The target was a nucleotidyltransferase substrate binding protein from Pseudomonadota.

Target sequence: MSELSFEALELSIAALEQGLIEHEQYPQLLTVRDGVIQRFEIAMDVSRQLMIRVLKEVFSLDAASAQKDTIREAAKFGLIADAEAWMGHLAARNRTSHTYDSEIAEQVFSHIPSFLPDARDLLQRLRTHAA

Starting nanobody, numbered sequentially: EVQLVESGGRLVRTGGSLRLSCAASGRTDGIAVMGWFRQAPGKEREVVAAIFWDGGQTWHADFVKGRFTISRDNAKNTVYLQMNSLKPEDTAVYYCAALSSNDDTGEVPLYWGQGTQVTVSS

Every structure and binding effect described here was predicted by computation, not measured.

The first mutant, F52Y in CDR2, was predicted to be harmless. Binder F52 lay against target A15 and R39, and tyrosine kept both contacts while adding a hydrogen bond to target Q38. The hydroxyl apparently fitted but brought no net benefit, so the starting design remained the reference.

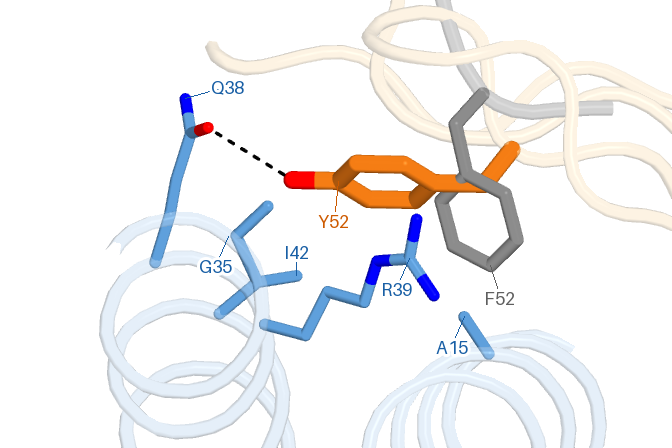
F52Y beside target A15, G35, Q38, R39 and I42, with the old side chain in gray, the new one in orange and target residues in blue. In every panel, a dashed line is a polar contact in that particular model; some don't hold up in repeat predictions, and the text doesn't count them.

With T58L/L110V, predicted affinity decreased. In the reference, T58 in CDR2 only grazed target Q18, while L110 in CDR3 rested on target E7 and A8. The mutant could not be placed reliably on the target. The shorter valine may have fitted that helix less well, but the effects of the two mutations could not be separated.

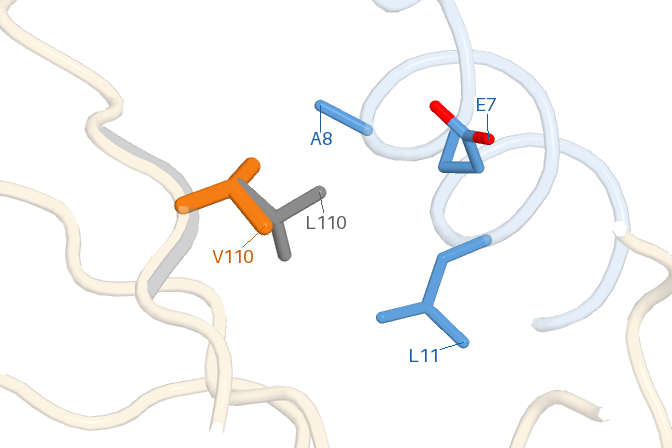
L110V laid onto the reference pose, near target E7, A8 and L11.

V108Y left predicted affinity about the same. This CDR3 valine touched target D45 and V46, and its backbone hydrogen-bonded to target Q49. Tyrosine preserved all of this and also reached target I42. The site seemed to have room for a ring without rewarding it, and valine was retained.

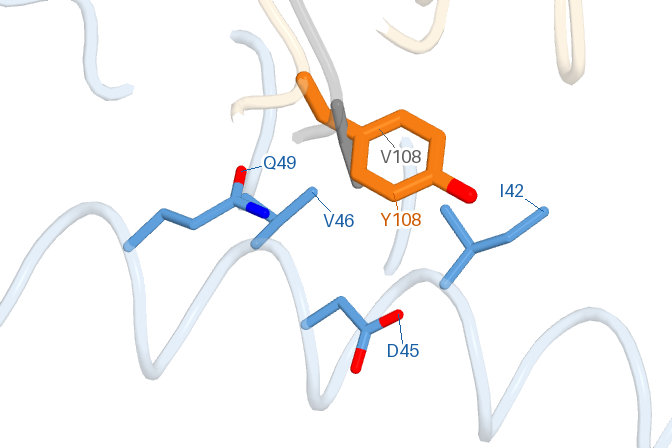
V108Y with target I42, D45, V46 and Q49.

The L99M mutant was expected to be a far weaker binder. L99 in CDR3 had packed against target A8, whereas the methionine variant had no dependable binding pose. Both side chains are hydrophobic and similar in size, so the compact, branched shape of leucine probably mattered.

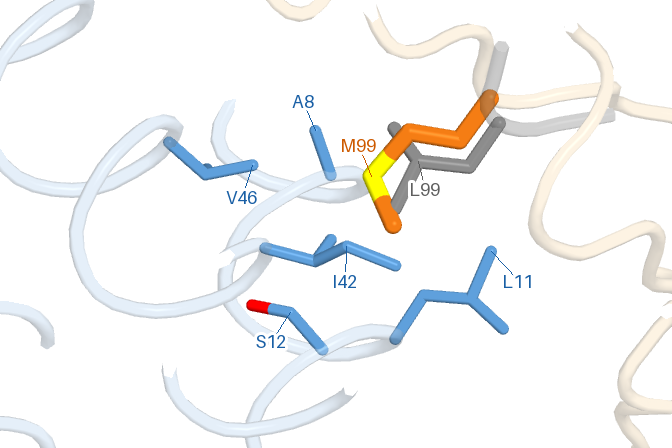
L99M among target A8, L11, S12, I42 and V46.

D103R was expected to enhance affinity and became the reference. The CDR3 aspartate had made no lasting contact with the target, while arginine formed a salt bridge with target E41. A long, positive side chain plausibly suited this acidic neighbor better than a short, negative one.

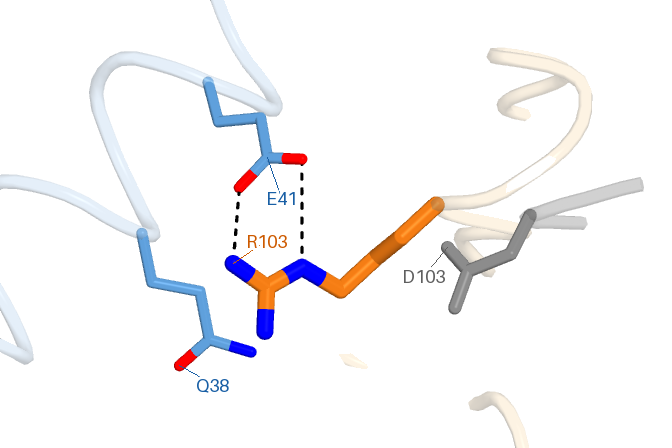
D103R near target Q38 and E41.

On this new background, L110N/Y111S was predicted to be very harmful. Binder L110 had covered target E7 and A8, and binder Y111 had leaned on S2 in the target's N-terminal loop. With small polar residues at both positions, no convincing complex emerged. Lost packing was a likely cause, though neither mutation could be blamed individually.

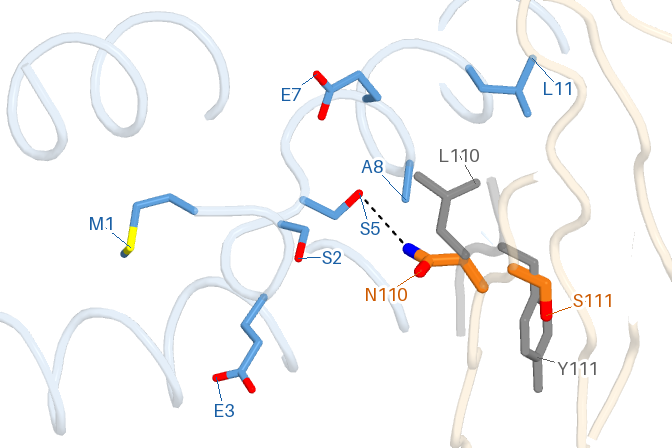
L110N/Y111S with target M1, S2, E3, S5, E7, A8 and L11.

The single mutation L110S was expected to reduce affinity. Serine is too small to reproduce the packing of leucine against target E7 and A8, and the binding pose again became uncertain. This mutant isolated binder position 110 and suggested that it needed a sizeable nonpolar side chain.

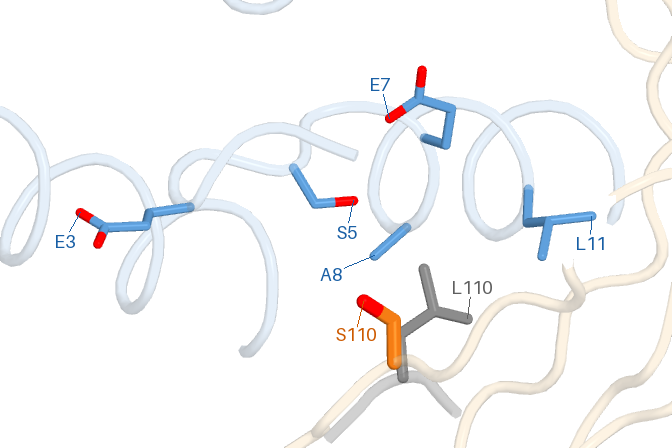
L110S beside target E3, S5, E7, A8 and L11.

Predicted affinity increased sharply with V33I in CDR1, which joined D103R in the reference. Both valine and isoleucine contacted target L11. Elsewhere, binder Q57 gained packing against target Q18 and a hydrogen bond to its backbone, while giving up packing against target R39. The extra carbon may have adjusted how the nanobody sat, but these modest changes did not explain so large a gain.

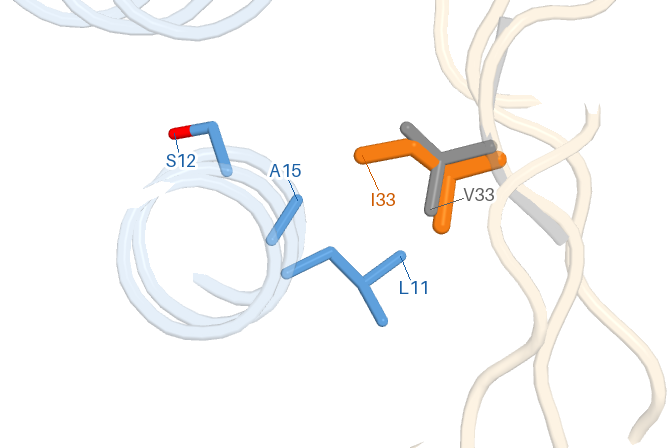
V33I with target L11, S12 and A15.

P109D was predicted to be helpful and was carried forward. The CDR3 proline had no stable partner, whereas aspartate hydrogen-bonded to target S2. New packing also appeared between binder R103 and target Q38, binder V108 and target L4, and binder Y111 and target S2. Besides supplying a polar group, the mutation may have freed the backbone to settle against the target's N-terminus.

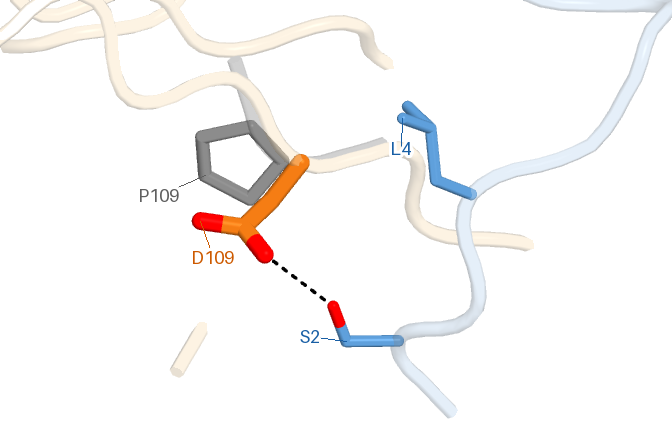
P109D near target S2 and L4.

D54P in CDR2 made no real difference to predicted affinity and was set aside. The aspartate had only brushed target Q38 and R39, and proline made no persistent contact, so there seemed to be little to lose or gain.

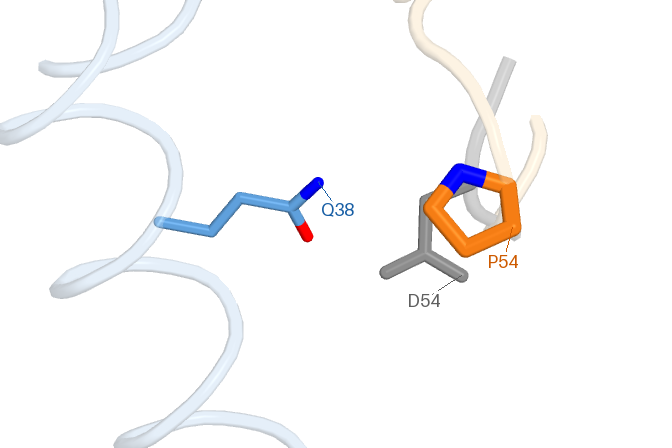
D54P beside target Q38.

The double mutant D54P/G55D was superior by the score and became the reference. Binder G55 had lacked a steady contact, but D55 formed a salt bridge with target R39, despite lying near the like charge of target E22. Binder P54 now packed against target Q38, and binder F52 traded contacts with target A15 and Q18 for Q38 and I42. Because D54P alone had been neutral, the gain probably depended on D55, although the proline may have helped to position it.

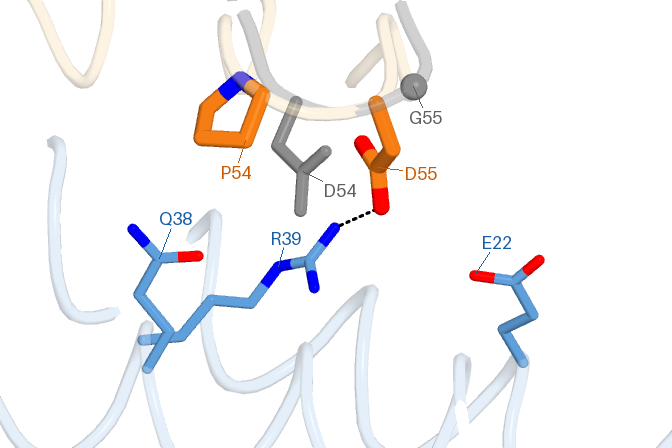
D54P/G55D with target E22, Q38 and R39.

The reversion I33V was predicted to be harmless. Binder I33 by now touched target L11 and S12, and valine kept only L11. The contacts did not account for the contrast with the large earlier effect of V33I. The intervening CDR2 and CDR3 mutations may have made the extra carbon less important. I33 stayed in the reference.

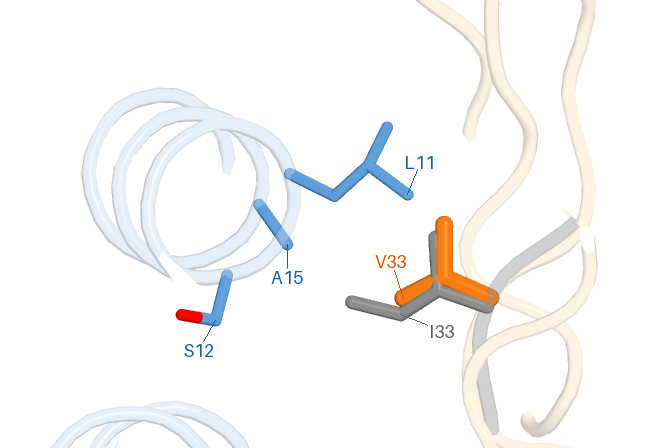
I33V near target L11, S12 and A15.

S101T/L110I was expected to give a weaker binder. In CDR3, threonine turned a faint contact with target I42 into firmer packing, and binder L99 gained contact with target A8. Isoleucine still lay against target E7 and A8, but the backbone-to-backbone hydrogen bond that L110 made with target E3 in this reference disappeared. Branching close to the backbone may have disturbed that bond, though a cost from S101T could not be excluded. Neither mutation was kept.

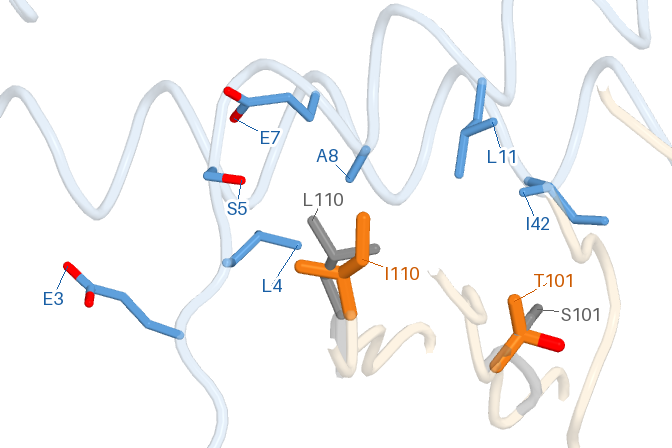
S101T/L110I with target E3, L4, S5, E7, A8, L11 and I42.

Predicted affinity held roughly steady with R103Q, and arginine was retained. Binder R103 had packed against target Q38, formed a salt bridge with target E41 and hydrogen-bonded through its backbone to target R93. Glutamine lost the Q38 contact but kept the backbone bond and hydrogen-bonded to E41. The earlier benefit of D103R therefore seemed to come from reaching E41 or removing a negative charge, with no strict need for a positive one.

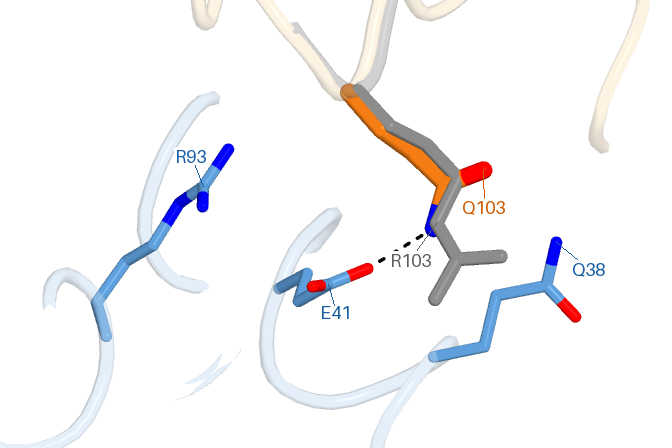
R103Q beside target Q38, E41 and R93.

E107S in CDR3 was predicted to be neutral, leaving the reference unchanged. Glutamate and serine each made only glancing contact with target Q49, consistent with a side chain that contributed little to the interface.

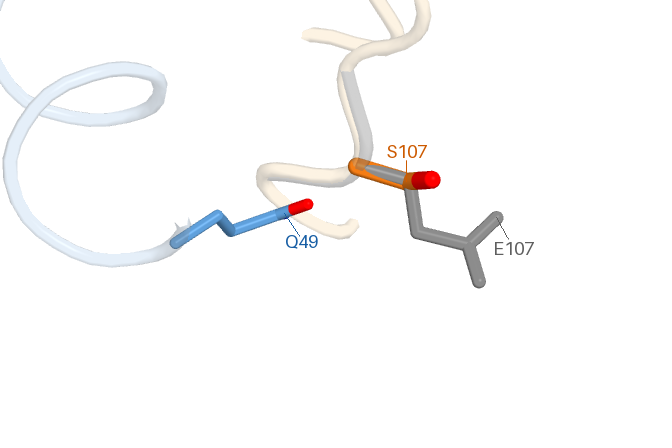
E107S near target Q49.

The best design overall carried V33I/D54P/G55D/D103R/P109D. It was expected to be a far stronger binder than the starting nanobody, and its interface was modelled with confidence.

Final sequence: EVQLVESGGRLVRTGGSLRLSCAASGRTDGIAIMGWFRQAPGKEREVVAAIFWPDGQTWHADFVKGRFTISRDNAKNTVYLQMNSLKPEDTAVYYCAALSSNRDTGEVDLYWGQGTQVTVSS

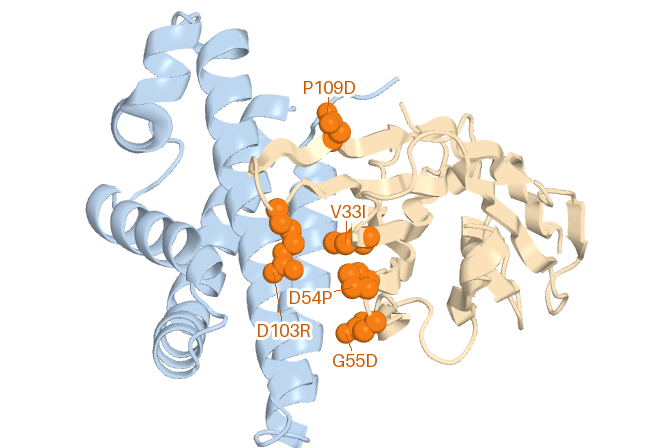
The final complex, with the target in pale blue, the binder in pale orange and the side chains that differ from the start as orange spheres.

Taken together, the predictions favored a binder with closely fitted nonpolar side chains against the target's helices. The clearest preferences were for leucine at binder position 110, against target E7 and A8, and at position 99, which met target V46 in the final model. Binder I33 covered target L11 and S12, although valine served about as well in the final background. Binder F52 and V108 added packing, and each tolerated tyrosine. Binder F37, W59 and W112 supplied aromatic contacts but were never varied.

Around this packing, the predictions favored polar groups matched to their neighbors: a long hydrogen-bond donor, arginine or glutamine, at binder position 103 for target E41; aspartate at 55, tested only alongside P54, for target R39; and aspartate at 109 for target S2. They disfavored aspartate at binder position 103, methionine at 99 and serine at 110, and every double mutant that replaced L110 also lost predicted affinity. An added contact did not by itself ensure a better design, and even a conservative exchange of hydrophobic residues could be costly.